# A nanobody against a Maritalea DUF1491 protein

The target is a DUF1491 family protein from Maritalea.

Target sequence: MSRLRSELWVAALVRRLNSVGDFCVVSRKGDKDAGQIWIEIDHLDGRHTLLAPAPANPDATEKEFIARVEAGDGQTVQSRLAKEVEYDPDFWVVSIETRKADLGLKIVSLN

Starting nanobody: QVQLQESGGGLVQPGGSLRLSCAASGTTIRNNMMGWYRQAPGKERELVASIIDDDNTRYAESVEGRFTISRDNVKNTLYLQMNSLKPEDTAMYYCRDYFYRSWGQGTQVTVSS

Structure prediction before any mutation:
């Protein structure tokens, strides 16, 4: 199974989003090869979204995410991320500020 | 709670050097994007330098070649080495942790006769 290293996947996302005028930075560096990738989004209207990796899906053709916080406040996102450091110190965080609804990220439900 | 405490500012003559420190407590900063910002009176706060790791640093054009950002993970401390200081570098300098979105209280750098 071919797998893009986490560092490269993150770099590509950051480059893509910045090239279209979104603010996007790596706010926390994880393991370069296999670190889990979390994404936080400030929607610039008081709402925030936190995306975590979705459970493995053998049929997936791209990385899948689940929303851990949907349209919540920034403190809720920050508290969840701070807690994750205790469980997994090697995860990445990509921080995004954007008014766009679609960032080209595959978000799935756990229903 | 993450706390950042800057030190090392002061009065220095043009052409002089200073080394700023930012001691972090409440967490380790090893994995976090860190930065130095500055704000002169009546001006907006601006990015001076940022670091995600030893191989990935970024500088404002106005300080490139003169300032060096670095981090000591054992001491949990961020540094800014400032050389060839100019009067235009006079400002309050702030440390930032991007992951925790934390700021220090600042340390004053004054470059003047």
């Amino acid at each position: 199974m071919s797998r893009l290293r986490s560092e490269l996947w993150v770099a590509a996302l950051v480059r893509r989003l910045n090239s279209v005028g979104d603010f996007c930075v790596v706010s926390r560096k994880g393991d370069k090869d296999a670190g889990q990738i979390w994404i936080e989004i400030d929607h610039l209207d008081g709402r925030h979204t936190l995306l975590a990796p979705a459970p493995a899906n053998p049929d997936a053709t791209e990385k899948e995410f689940i929303a851990r916080v949907e349209a919540g406040d920034g403190q809720t996102v920050q508290s969840r991320l701070a807690k994750e450091v205790e469980y997994d110190p090697d995860f990445w965080v990509v921080s995004i500020e954007t008014r766009k609804a679609d960032l080209g990220l595959k978000i799935v439900s756990l229903n | 709670q993450v706390q950042l405490q800057e030190s090392g500012g002061g009065l220095v003559q043009p052409g002089g050097s200073l080394r700023l420190s930012c001691a972090a407590s409440g967490t380790t900063i090893r994995n976090n994007m860190m930065g130095w910002y500055r704000q002169a009176p009546g001006k907006e706060r601006e990015l001076v330098a940022s670091i995600i790791d030893d191989d990935n640093t970024r500088y404002a054009e106005s300080v490139e070649g003169r300032f060096t950002i670095s981090r000591d993970n054992v001491k949990n401390t961020l540094y800014l080495q400032m050389n060839s200081l100019k009067p235009e570098d006079t400002a309050m300098y702030y440390c930032r942790d991007y992951f925790y979105r934390s700021w220090g209280q600042g340390t004053q750098v004054t470059v003047s006769s």

The site on the target combines strand residues (V25 to R28, E40, V93, S95), a helix face (Q78, L81, A82, V85) and the loop residues K29 and P89. The binder's N31 and M33, in CDR1, make backbone hydrogen bonds with target K29 and S27. CDR2 lies against K29, and CDR3 reaches the helix. Numbering runs sequentially along each chain rather than by an antibody scheme.

All structures and binding effects described here are computed, not measured.

## 1. I52→D and F99→Q

The binder's I52 rests against target K29, while its F99 sits among target R28, L81, V85, F91 and V93. Predicted binding is sharply reduced. The model cannot place the variant reliably, plausibly because two nonpolar contacts become polar.

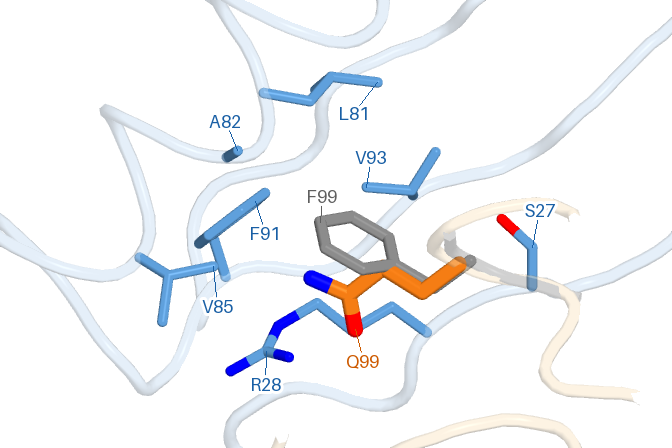
F99→Q overlaid on the earlier pose near target L81, V85 and V93, with the old side chain gray, the new one orange and target residues blue. In every panel, a dashed line is a polar contact in that particular model; the text counts only contacts that most of the models share.

## 2. F99→T and R101→K

F99 fills that largely hydrophobic pocket, and the binder's R101 pairs with target E40 and touches Q78. The predicted effect is strongly negative. No dependable pose emerges. Lysine keeps the charge, so the lost ring is the likelier cause.

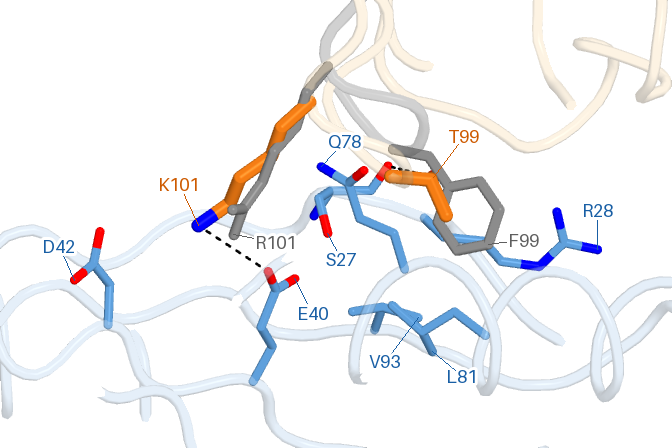
F99→T and R101→K near target E40, Q78 and L81.

## 3. I52→V and F99→N

These mutations alter the binder's contact with target K29 and its pocket residue, respectively. By the model, the variant is far less likely to bind. Its placement is uncertain; small, polar asparagine probably suits the pocket poorly.

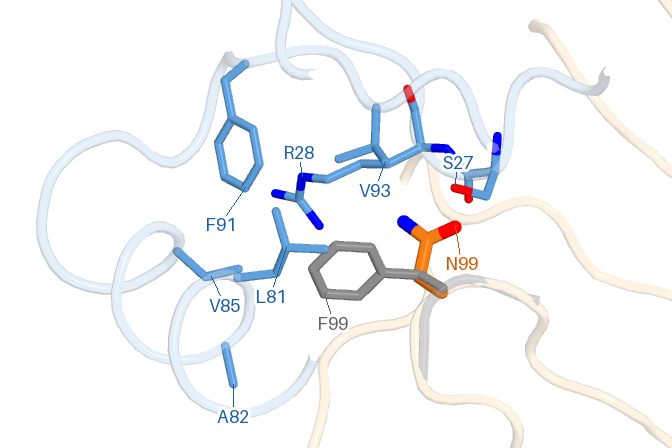
F99→N overlaid on the earlier pose, beside target L81, V85 and F91.

## 4. F99→Y and R101→K

The pocket phenylalanine and the arginine paired with target E40 are again replaced. Predicted binding is reduced. Y99 keeps the pocket contacts and hydrogen-bonds to the backbone of target L81, while K101 holds E40 but loses Q78. Burying a hydroxyl may cost more than its bond repays, though neither mutation is isolated.

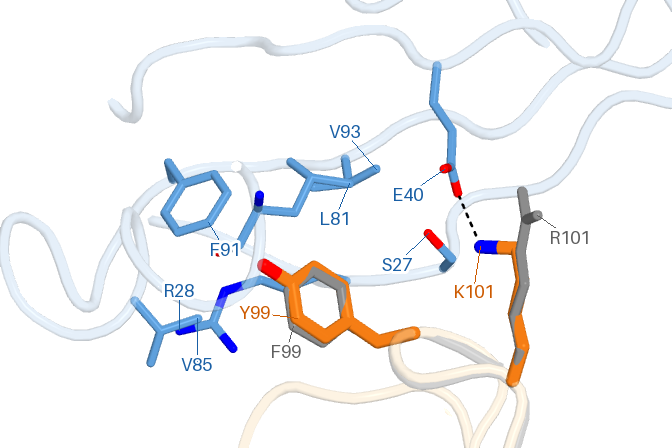
F99→Y and R101→K with target E40, L81 and V85.

## 5. N32→D, D53→G and Y98→F

The binder's N32 hydrogen-bonds to target R28, D53 forms a salt bridge with K29, and Y98 leans on S27. The combination is predicted to boost binding and becomes the best design so far. D32 now forms a salt bridge with R28, while G53 and F98 only graze their partners. The new charge pair may outweigh those losses, but no single mutation can be credited.

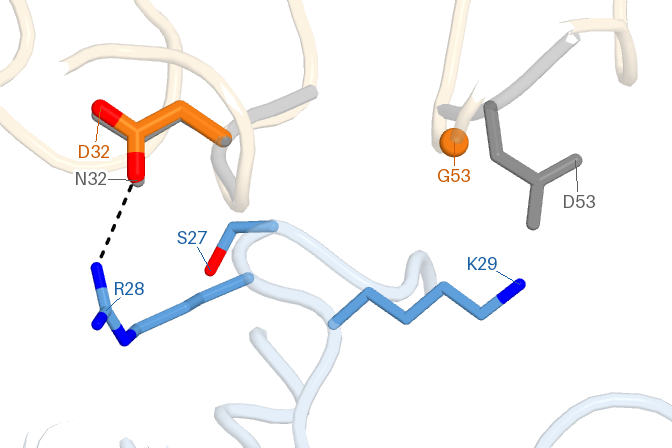
N32→D and D53→G beside target R28 and K29.

## 6. F98→W, Y100→H and R101→Y

In CDR3, F98 grazes target S27, Y100 brushes the helix, and R101 engages E40 and Q78. These mutations are predicted to destabilize the complex greatly. W98 contacts S27, H100 makes a backbone hydrogen bond with Q78, and Y101 hydrogen-bonds to E40. These apparently fail to offset the lost salt bridge and binder M33's lost contact with target V25.

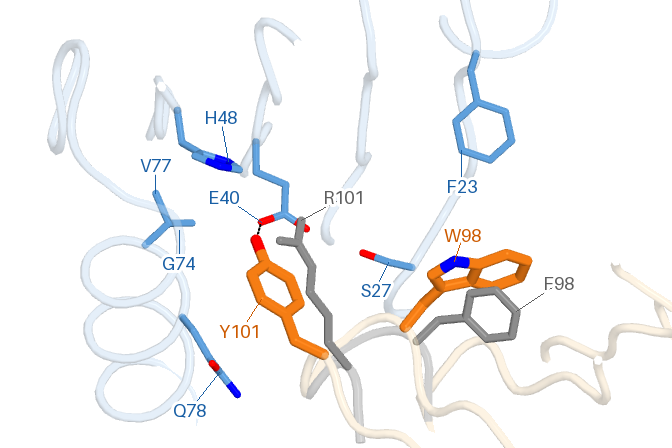
R101→Y and F98→W near target S27, E40 and Q78.

## 7. D32→G and F99→S

The binder's D32 pairs with target R28, and F99 occupies the pocket. Predicted binding falls steeply. The model settles on no clear arrangement, consistent with losing both a salt bridge and a buried ring.

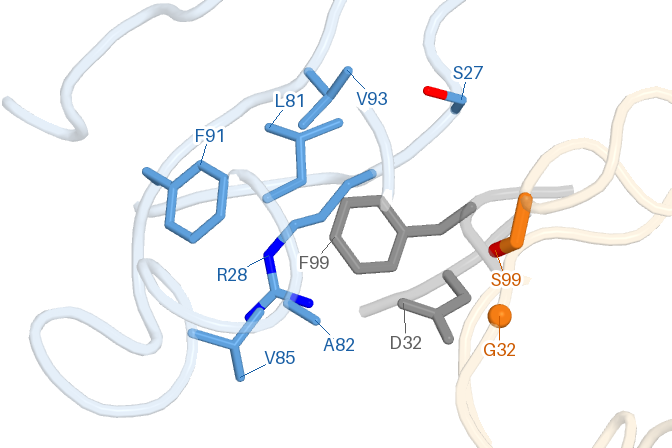
F99→S and D32→G with target R28, L81 and V93.

## 8. M33→L and Y100→W

The binder's M33 lies along target V25, V26 and S27, while Y100 only skims Q78, A82 and V85. The predicted effect is positive, and both mutations carry forward. L33 gives up V26 but keeps V25 and the backbone bond to S27. W100 settles against A82 and V85, where its larger ring plausibly buries more nonpolar surface. Binder F99 trades target F91 for S27 and a backbone hydrogen bond with Q78, and R101 leaves Q78.

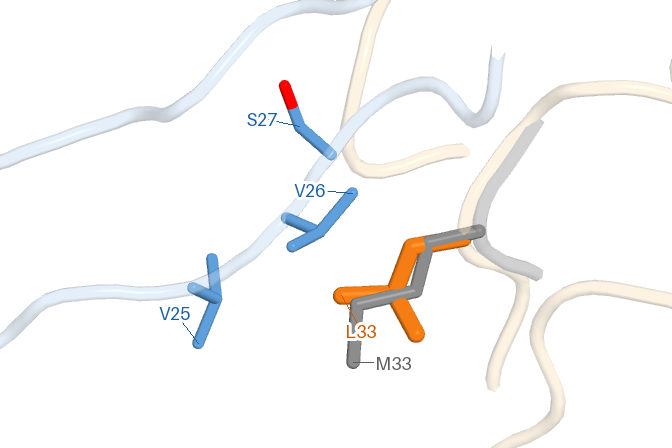
M33→L against target V25, V26 and S27.

## 9. L33→I, I52→T and F99→Y

The binder's L33 contacts target V25 and S27, I52 now touches V26, R28 and K29, and F99 holds the pocket. The model finds this variant much less likely to bind. Without a trustworthy pose, contacts cannot explain why, although tyrosine at 99 also accompanies the decline in variant 4.

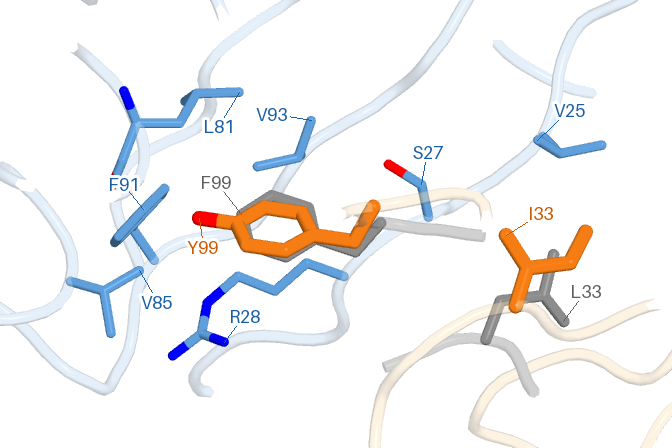
F99→Y and L33→I near target V25, S27 and L81.

## 10. I52→V and R101→A

I52 covers target V26, R28 and K29, and R101 pairs with target E40. Shortening both is predicted to diminish binding greatly. V52 scarcely reaches the target, A101 makes no lasting contact, and binder F99 loses S27. Lost packing and lost charge probably both contribute.

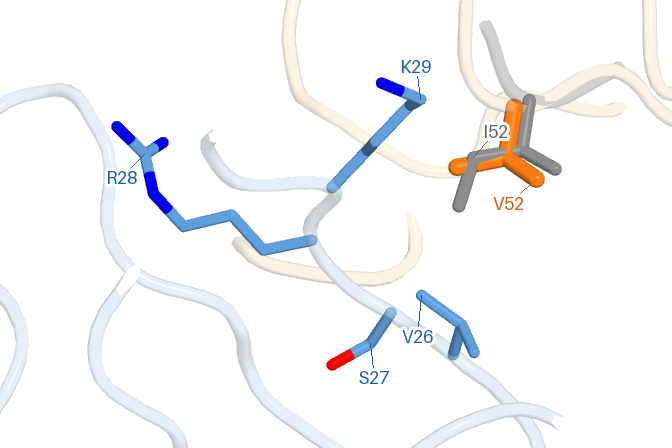
I52→V beside target V26, R28 and K29.

## 11. L33→W and F99→R

The binder's L33 sits on the target strand, with F99 in the adjoining pocket. The predicted effect is severely negative. The nanobody docks differently: W33 takes over part of the pocket, including target L81 and V93, and R99 turns to target Q75. A cation seems ill suited to a nonpolar hollow bordered by R28.

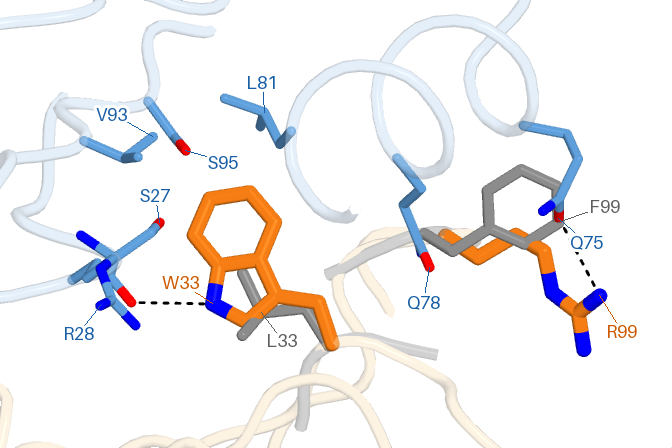
L33→W and F99→R near target Q75, L81 and V93, with the old binder overlaid on the new pose.

## 12. I52→N, G53→W and R101→Y

I52 contacts target V26, R28 and K29, G53 hardly meets K29, and R101 pairs with E40. Predicted binding is reduced. N52 disengages and W53 inherits its contacts, while Y101 hydrogen-bonds to target E40 and H48. Possible costs include the missing salt bridge, fewer contacts from binder N31, and repulsion between binder D54 and target E7.

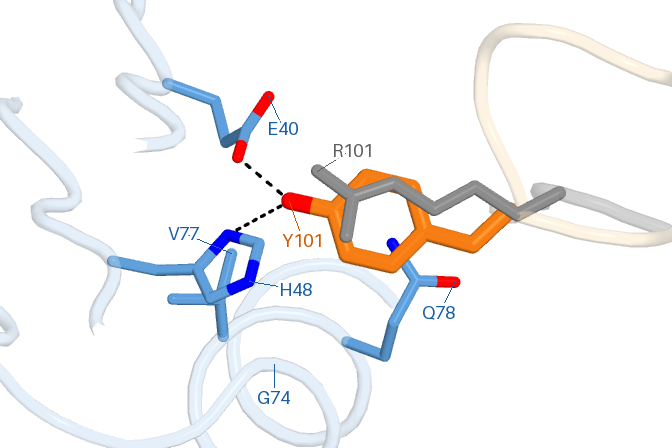
R101→Y among target E40, H48, G74 and Q78.

## 13. N31→T, D32→N and F99→A

The binder's N31 touches target R28 and bonds to the K29 backbone, D32 pairs with R28, and F99 fills the pocket. The complex is predicted to be far less stable. No convincing pose remains, as in every earlier variant with a small residue at 99.

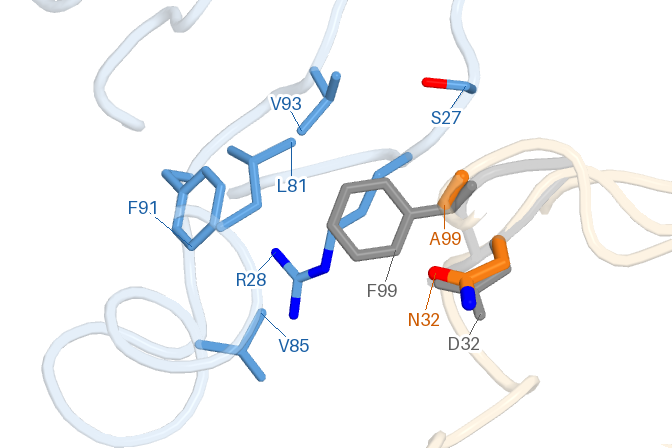
F99→A and D32→N with target R28, L81 and V85.

## 14. N31→D, L33→Y and F99→L

N31 and L33 hold the target backbone at K29 and S27, while F99 spans strand and helix. Predicted binding drops markedly. The bonds between backbones survive, and D31 takes over binder D32's salt bridge with R28 but loses the side-chain bond to K29. L99 misses target L81 and V85, suggesting that the pocket needs reach as well as hydrophobicity.

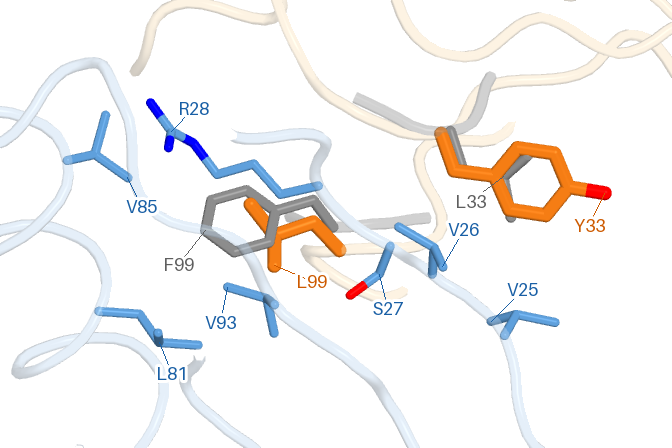
F99→L and L33→Y near target V25, S27 and V93.

## 15. D32→L and R101→K

Both binder residues form salt bridges, D32 with target R28 and R101 with E40. Predicted binding is improved, making this the best design so far. L32 lies against R28, K101 preserves the bridge to E40, and binder N31 shifts its packing from R28 to K29. Nonpolar contact with arginine's long side chain may substitute for charge pairing, though the two mutations' shares are unknown.

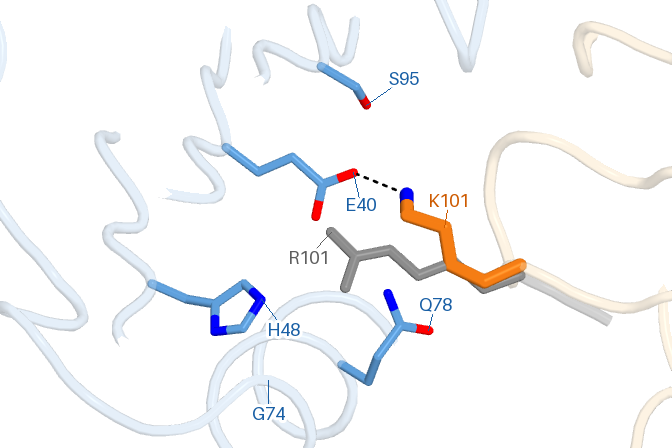
R101→K near target E40, H48 and Q78.

## 16. L32→R and G53→A

The binder's L32 rests on target R28, and G53 lightly brushes K29. The pair is predicted to diminish binding substantially. A53 remains marginal, whereas R32 brings a positive charge next to R28, making repulsion the likely cause.

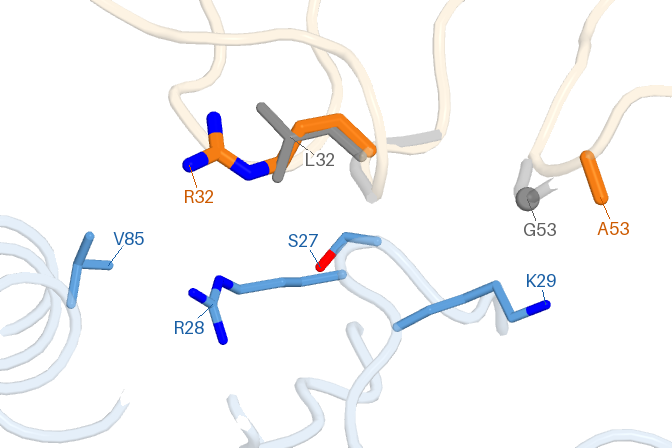
L32→R and G53→A beside target R28 and K29.

## 17. L32→R, G53→D and D55→E

L32 and G53 again start beside target R28 and K29, and binder D55 has no persistent partner. By the model, binding becomes far less likely. D53 restores the salt bridge with K29 and E55 stays free, but R32 again sits against R28. The shared mutation strengthens the case for repulsion.

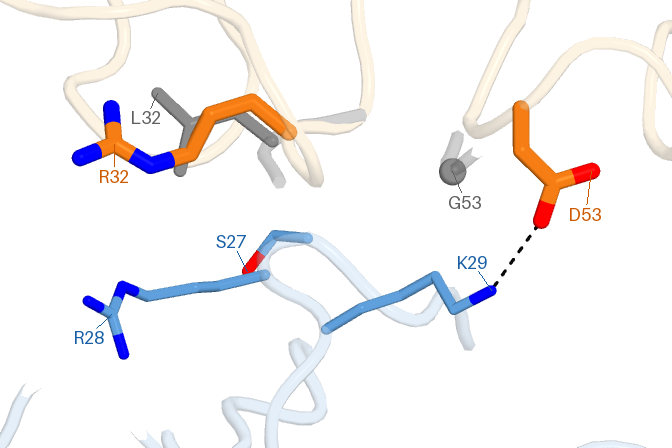
L32→R and G53→D with target S27, R28 and K29.

## What the target wants from a binder

The best design overall is variant 15, predicted to bind far better than the start, with a confidently modelled interface. It carries N32→L, M33→L, D53→G, Y98→F, Y100→W and R101→K.

Final sequence: QVQLQESGGGLVQPGGSLRLSCAASGTTIRNLLMGWYRQAPGKERELVASIIGDDNTRYAESVEGRFTISRDNVKNTLYLQMNSLKPEDTAMYYCRDFFWKSWGQGTQVTVSS

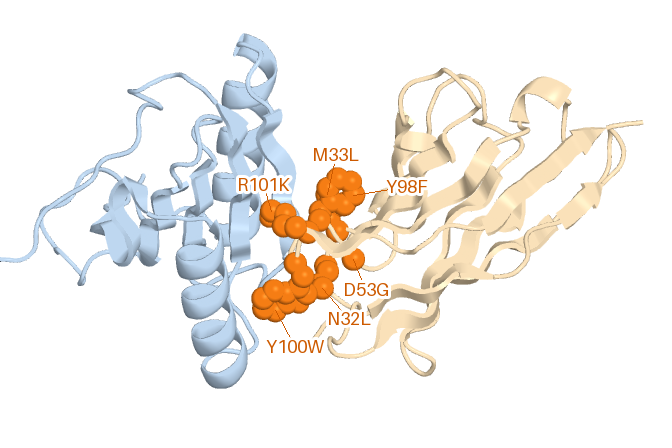
The final complex, with the target pale blue, the binder pale orange and side chains that differ from the start as orange spheres.

The predictions favor phenylalanine at binder position 99, wedged between the target's strands and its helix residues L81 and V85. Around it, they favor tryptophan at 100 against the helix, a positive charge at 101 for target E40, and isoleucine at 52 against target V26 and K29. In CDR1, N31 and L33 supply backbone hydrogen bonds, while position 32 meets target R28 with leucine or an acidic side chain.

They disfavor arginine at 32, an uncharged residue at 101, smaller or polar residues at 52, and every tested replacement of F99, even tyrosine and leucine. Because the mutations always come in groups, these preferences are inferred from recurring patterns.